# Reading a minibinder's interface with a UPF0125 protein

A tyrosine on a target loop, flanked by a glutamate and an arginine, meets a row of side chains from the first helix of a 73-residue minibinder. The target is the UPF0125 protein HMPREF1487_06685 from Gammaproteobacteria. All structures and binding effects described here are computed predictions, not laboratory measurements.

Target sequence: MAERITIEVALALHDEQALIAQEVPVGTTVREALELSGMAERFPKVPIDTLAVGLFGKVIPDADTRVLEAGDRIELYRPLIADPKEARKRRAELAKARKEGGAD

Starting binder: SYERRVFEFVRAVNRFREVLELRKLAKEDPEVREELLYQARLLLKAAEELRPVVSGKEKEVVEEMIKVAEEIL

The two are predicted to dock like this:
């Protein structure tokens, strides 16, 4: 007998956001529920398959095997930039843009 | 209100993760340090706003995130 649980999938990027609630069978993995959610179809320009996957603010390394529990919220995060020089450059650009919007 | 707080929390986590990768540089680069502190304050605010509308496992993790942000600040 397949019991079902309620879980959520959340995306909140610059211009794209959605919170999708769904029921999935007990035993469903994080990756399976993400695929069932329709998030990739809802945001076809977002490369959903490349995003880091987390639960409640913490990225998990095992989304393909991690079994969901009732009330879990799957969250999608931008992948971290692997090249440290490029990551530093990007953060510096964002910080500079924020400061240039303000005056003392 | 729950949905908005979730979005703000997820967005803050996104931004914080990126600057946290540069934590070692924050010791030597004041601009990186300033950005790290700024994003930690934003994460703290978003987590504090989410905490009263969540329970169980989620509340425990949100409280952990609050502690992480406070340790940086």
């Amino acid at each position: 007998m397949a019991e079902r649980i309620t879980i959520e999938v959340a995306l909140a990027l610059h211009d794209e956001q959605a919170l999708i609630a769904q029921e999935v069978p007990v035993g469903t993995t994080v990756r399976e529920a993400l695929e069932l959610s329709g998030m990739a179809e809802r945001f076809p320009k977002v490369p959903i398959d490349t995003l880091a996957v987390g639960l409640f603010g913490k990225v998990i390394p095992d989304a393909d095997t991690r079994v969901l529990e009732a009330g879990d919220r799957i969250e999608l995060y931008r992948p971290l930039i692997a090249d440290p020089k490029e990551a530093r450059k990007r953060r510096a650009e964002l910080a500079k843009a924020r400061k240039e919007g303000g005056a003392d | 209100s729950y949905e908005r707080r979730v979005f703000e929390f997820v967005r803050a986590v996104n931004r914080f993760r990126e600057v946290l990768e540069l934590r070692k540089l924050a010791k030597e680069d004041p601009e990186v340090r300033e950005e790290l502190l700024y994003q930690a304050r934003l994460l703290l605010k978003a987590a504090e706003e989410l905490r009263p509308v969540v329970s169980g496992k989620e509340k425990e993790v949100v409280e952990e995130m609050i502690k992480v942000a406070e340790e940086i600040l």

Each step makes substitutions in the template, meaning the best binder so far.

## The target's strands and neighboring loops

Where does the F7Y+E58D variant land relative to the template? Below it, by prediction. Binder Tyr7 keeps the phenylalanine's contacts and adds a hydrogen bond to the backbone of target Leu19. The shorter binder Asp58 loses the salt bridge to target Arg73, which may outweigh that gain, though neither substitution is tested alone.

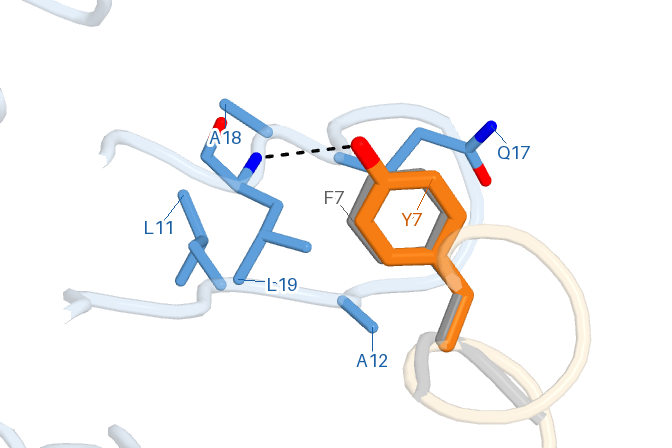
F7Y, with the old side chain gray, the new one orange, and target Ala12, Gln17, Ala18 and Leu19 blue. Each close-up shows one of several predicted models, with close polar atoms joined by dashes; some don't hold up in repeat predictions, and the text doesn't count them.

Is R17K likely to strengthen binding? No, it is predicted to weaken it. Binder Arg17 lies against target Val59, Tyr77 and Leu80 and hydrogen-bonds to the Arg78 backbone. Lysine keeps only the Val59 contact, suggesting that charge cannot replace arginine's reach and broad tip.

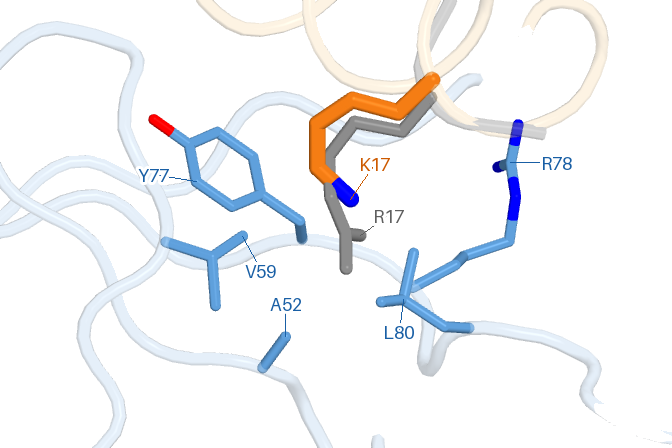
R17K beside target Val59, Tyr77, Arg78 and Leu80.

If we swap in E64D, does the binder hold on any differently? Not really; its modelled hold is about the same. Binder Glu64 forms a salt bridge with target Lys58, while aspartate makes no lasting contact, so this pairing seems dispensable.

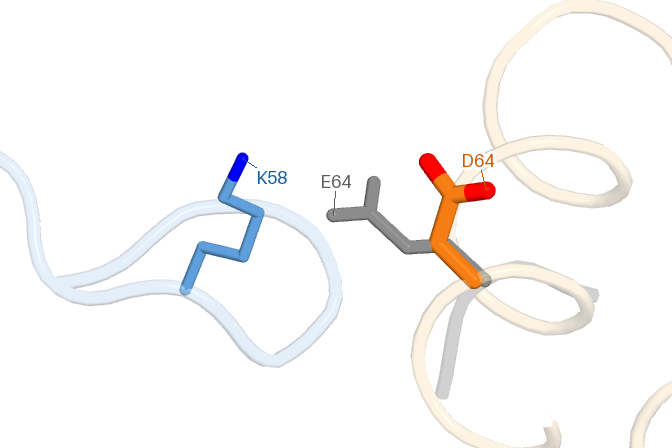
E64D near target Lys58.

Where does V10F+M65Y fall against the template? Far below it in the prediction. Binder Val10 fits against target Ala12, Glu75 and Tyr77, and phenylalanine also reaches target Ala10, Leu11 and Leu76. Binder Tyr65 hydrogen-bonds to the backbone of target Gly57, which methionine only grazes. Yet binder Tyr2 loses target Glu8 and Leu19, so the added bulk may unseat the first helix.

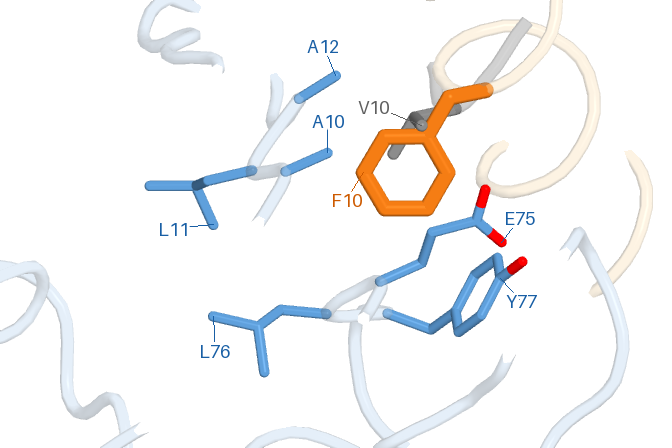
V10F among target Ala10, Leu11, Ala12, Glu75, Leu76 and Tyr77.

## Around target Arg78

Should N14Y strengthen binding? Yes, the prediction favors it. Binder Asn14 touches target Tyr77 and Arg78, bonding to the latter's backbone. Tyrosine rests against target Arg78 and Leu80 and hydrogen-bonds to Arg78 and the Pro79 backbone. The binder shifts, bringing its Val6 onto target Leu19 and its Phe9 onto target Glu75, and this reseating may contribute. N14Y enters the template.

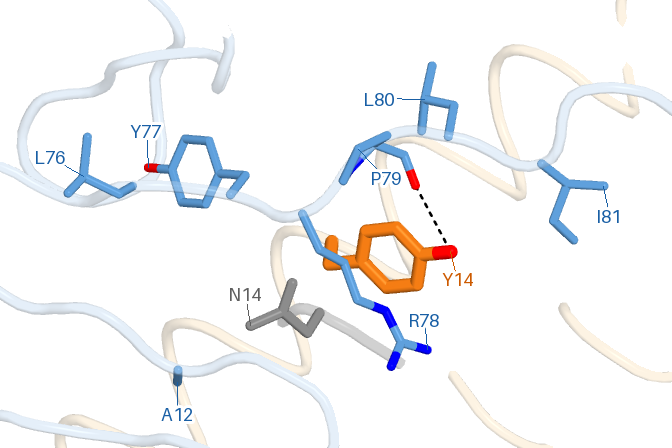
N14Y beside target Tyr77, Arg78, Pro79 and Leu80.

Does Y2R+Y14E change the binder's hold? Yes, the predicted hold is far weaker. Binder Arg2 pairs with target Glu8 but gives up tyrosine's packing and sits near the like-charged target Arg73. Binder Glu14 forms a salt bridge with target Arg78 but loses Pro79 and Leu80. The pose shifts, undoing the new contacts of binder Val6 and Phe9; either substitution could be responsible.

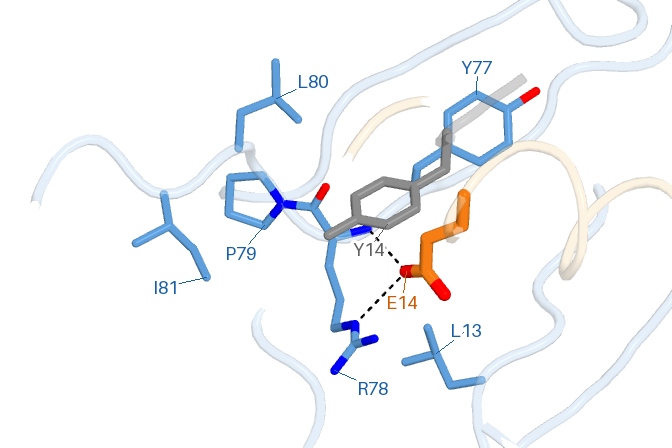
Y14E beside target Tyr77, Arg78, Pro79 and Leu80.

Where does Y14G land relative to the template? It is predicted to fall below it. Glycine only brushes target Tyr77 and Arg78, and the tyrosine's hydrogen bonds vanish. The binder moves, again losing the contacts its Val6 and Phe9 had gained, so in this template the ring appears to steady the pose.

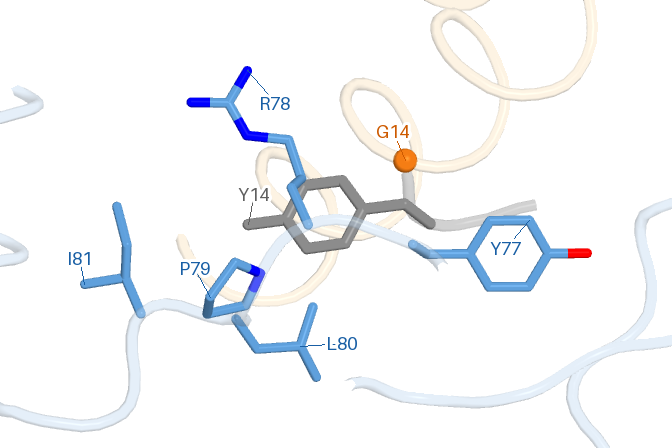
Y14G facing target Tyr77 through Ile81.

Is E18D+E64Y likely to tighten binding? No, it is expected to weaken it greatly. Binder Glu18 lies against target Leu80 and Ile81, whereas aspartate pairs with target Arg78 and Arg90. Binder position 64 has no stable contact before or after. The pose shifts and binder Phe9 leaves target Phe56 and Glu75, a loss the new salt bridges may not repay.

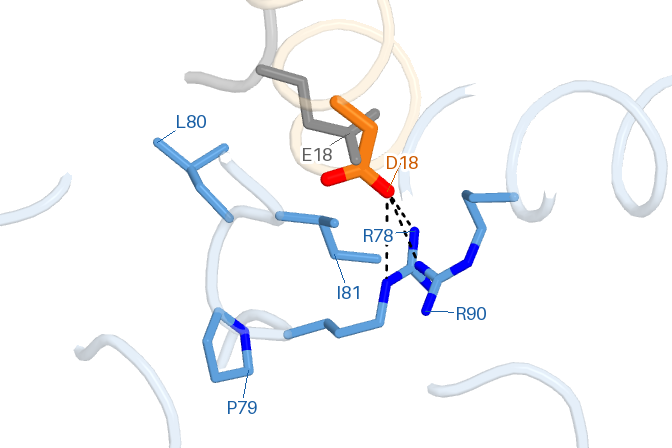
E18D near target Arg78, Leu80, Ile81 and Arg90.

## The binder's first and second helices

With Y2R+E3R swapped in, does the binder grip differently? Not appreciably, in the prediction. Binder Arg2 again trades packing for a salt bridge to target Glu8. Binder Arg3 keeps glutamate's contact with target Leu19 and adds a hydrogen bond to its backbone. This points toward Y14E in the earlier loss, although Arg3 could be compensating here.

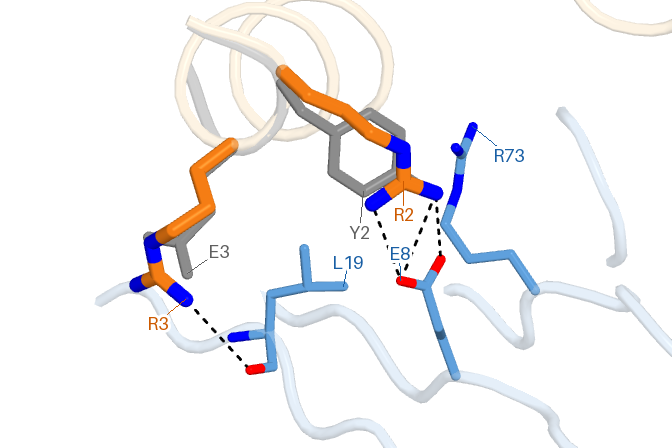
Y2R+E3R near target Glu8, Leu19 and Arg73.

Where does E31F+E35V stand against the template? Far below it, as computed. Binder Glu31 and Glu35 form salt bridges with target Lys85 and Arg91, while their hydrophobic replacements find no lasting partner. The binder shifts and its Phe9 loses its packing, suggesting that acidic contact with this basic target helix helps position the whole binder.

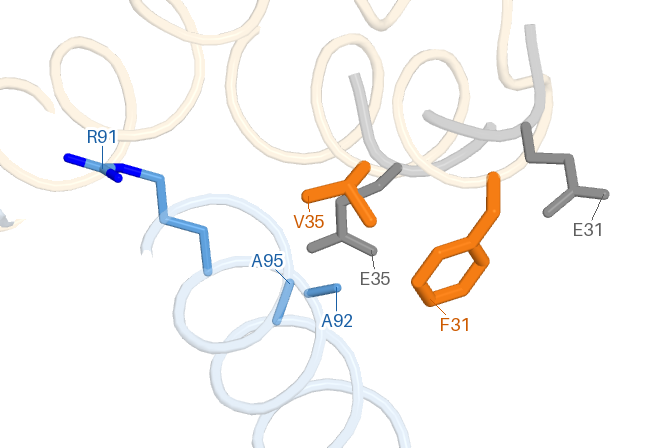
E31F+E35V near target Arg91, Ala92 and Ala95, with the old binder overlaid on the new pose.

Is Y14G+Y38E likely to strengthen binding? Yes, stronger binding is predicted. Binder Gly14 again gives up the ring's contacts, and binder Glu38 loses tyrosine's packing against target Arg91. This time the pose holds, binder Arg17 regains its hydrogen bond to the target Arg78 backbone, and binder Glu18 pairs with that arginine. Since Y14G alone fares worse, Y38E makes the difference in this background, perhaps through long-range attraction to the basic helix. Both substitutions enter the template.

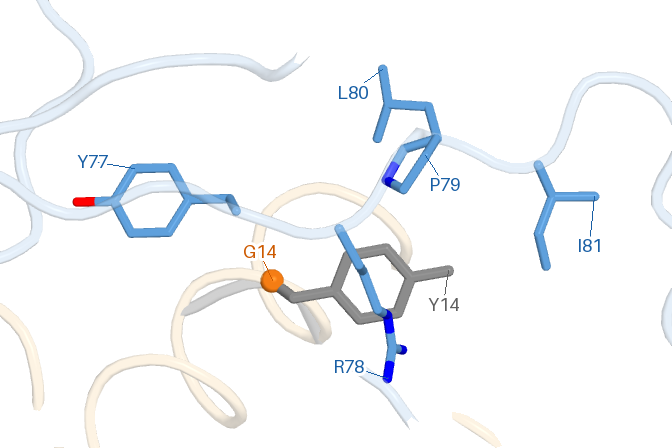
Y14G alongside target Tyr77, Arg78, Pro79, Leu80 and Ile81.

Does F7I alter the binder's hold? Not really; the predicted hold is much as before. Isoleucine keeps target Gln17 and Ala18 but loses the ring's contacts with Ala12 and Leu19. A smaller hydrophobic side chain apparently suffices, though the template keeps Phe7.

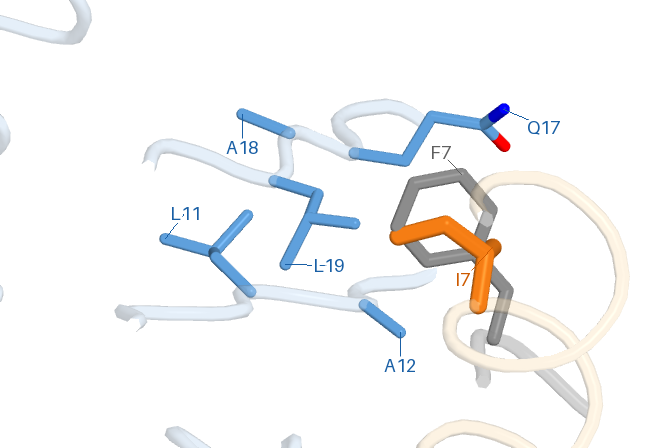
F7I beside target Ala12, Gln17, Ala18 and Leu19.

## Facing the target's basic helix

Where does D29I+E35G land? On par with the template, by prediction. Binder Asp29 has no stable partner, whereas isoleucine touches target Ala87 and Arg91. Binder Gly35 gives up the salt bridge to that arginine. The effects may cancel, or both may be small.

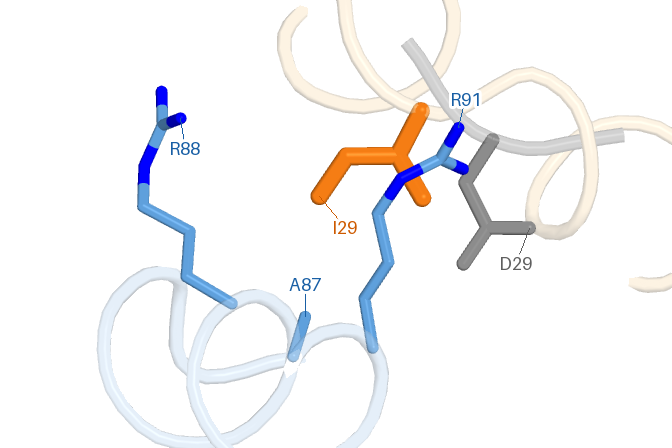
D29I near target Ala87, Arg88 and Arg91, with the old binder overlaid on the new pose.

Should V32E+E38T strengthen binding? No, it is predicted to be neutral. Binder position 32 exchanges packing against target Pro84 for a salt bridge to Arg88. Binder Thr38, like glutamate, makes no lasting contact, so a negative charge at exactly that position may be unnecessary.

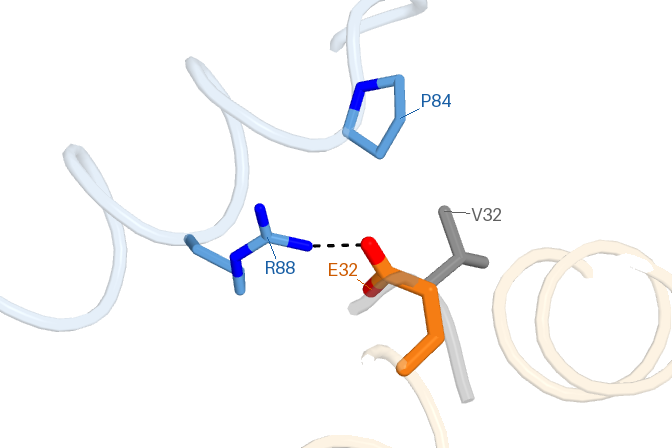
V32E near target Pro84 and Arg88.

If we swap in Q39S, does the binder hold on differently? Yes, its modelled hold is much weaker. Binder Gln39 only grazes target Arg91, and serine has no stable contact. Binder Phe9 also leaves target Glu75, but the local contacts do not explain so large a loss.

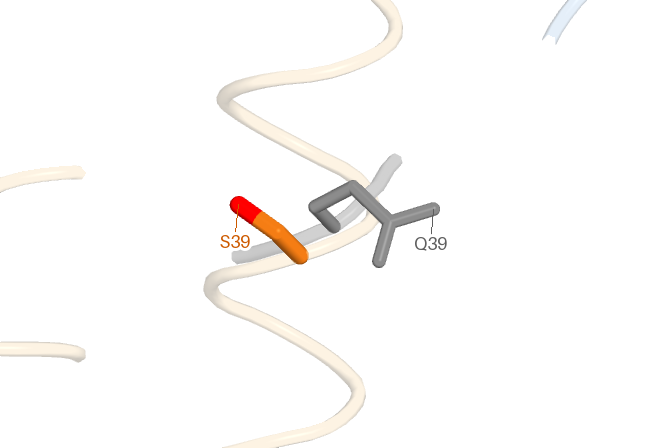
Q39S with the old binder overlaid on the new pose and no target residue near enough to draw.

Where does E31I fall relative to the template? Far below it in the prediction. Binder Glu31 now forms salt bridges with target Lys85 and Arg88, and its backbone hydrogen-bonds to Arg88. Isoleucine touches only target Ala92. Together with the earlier variant containing E31F, this suggests that the acid anchors the binder's second helix.

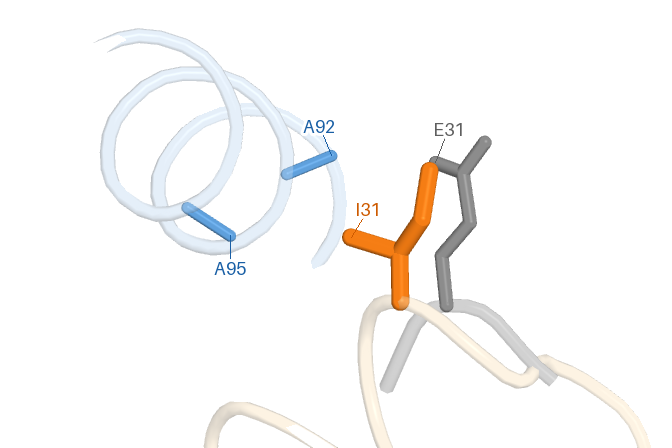
E31I near target Ala92 and Ala95, with the old binder overlaid on the new pose.

## Between target Ala12 and Tyr77

Is V10F alone likely to strengthen binding? No, it is predicted to weaken it greatly. The ring again extends beyond valine's contacts to target Ala10, Leu11 and Leu76, while binder Phe9 loses target Glu75 and binder Arg11 loses target Ala12. Both Phe10 variants fit the idea that a large ring here pries its neighbors away.

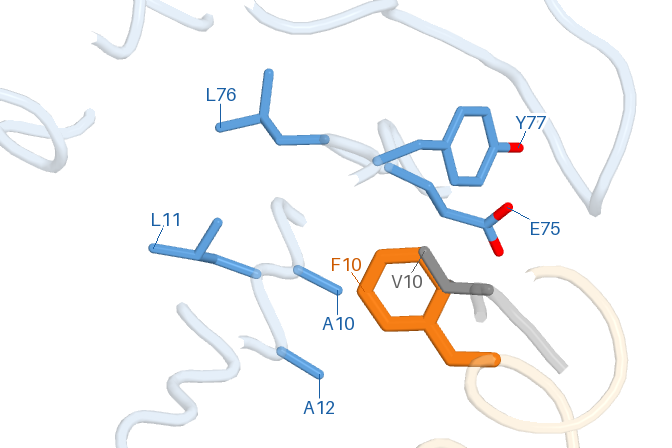
V10F against target Ala10, Leu11, Ala12, Glu75, Leu76 and Tyr77.

## The whole interface

The best design comes from the Y14G+Y38E step. It differs from the start by N14G+Y38E and is predicted to bind far better, with a confidently modelled interface.

Final binder: SYERRVFEFVRAVGRFREVLELRKLAKEDPEVREELLEQARLLLKAAEELRPVVSGKEKEVVEEMIKVAEEIL

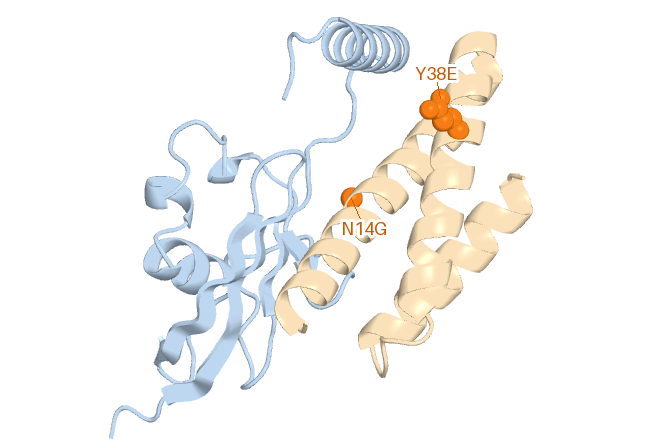
The final complex, with the target pale blue, the binder pale orange and the substitutions N14G+Y38E as orange spheres.

The predictions favor a first helix that lays binder Tyr2, Val6, Phe7, Phe9, Val10 and Val13 across the target's strands and loops. Binder position 10 does better with compact valine, while position 7 accepts phenylalanine or isoleucine. Position 17 favors arginine, which reaches the backbone of target Arg78, and position 31 favors glutamate facing target Lys85 and Arg88. Binder position 14 depends on context: tyrosine does best of those tried alongside Tyr38, yet glycine with Glu38 does better still.

The predictions disfavor phenylalanine at binder position 10, lysine at 17, hydrophobic residues at 31 and, for unclear reasons, serine at 39. Many weaker variants gain local contacts while binder Phe9 slips off target Glu75, so a new contact is best judged by what happens to the rest of the interface.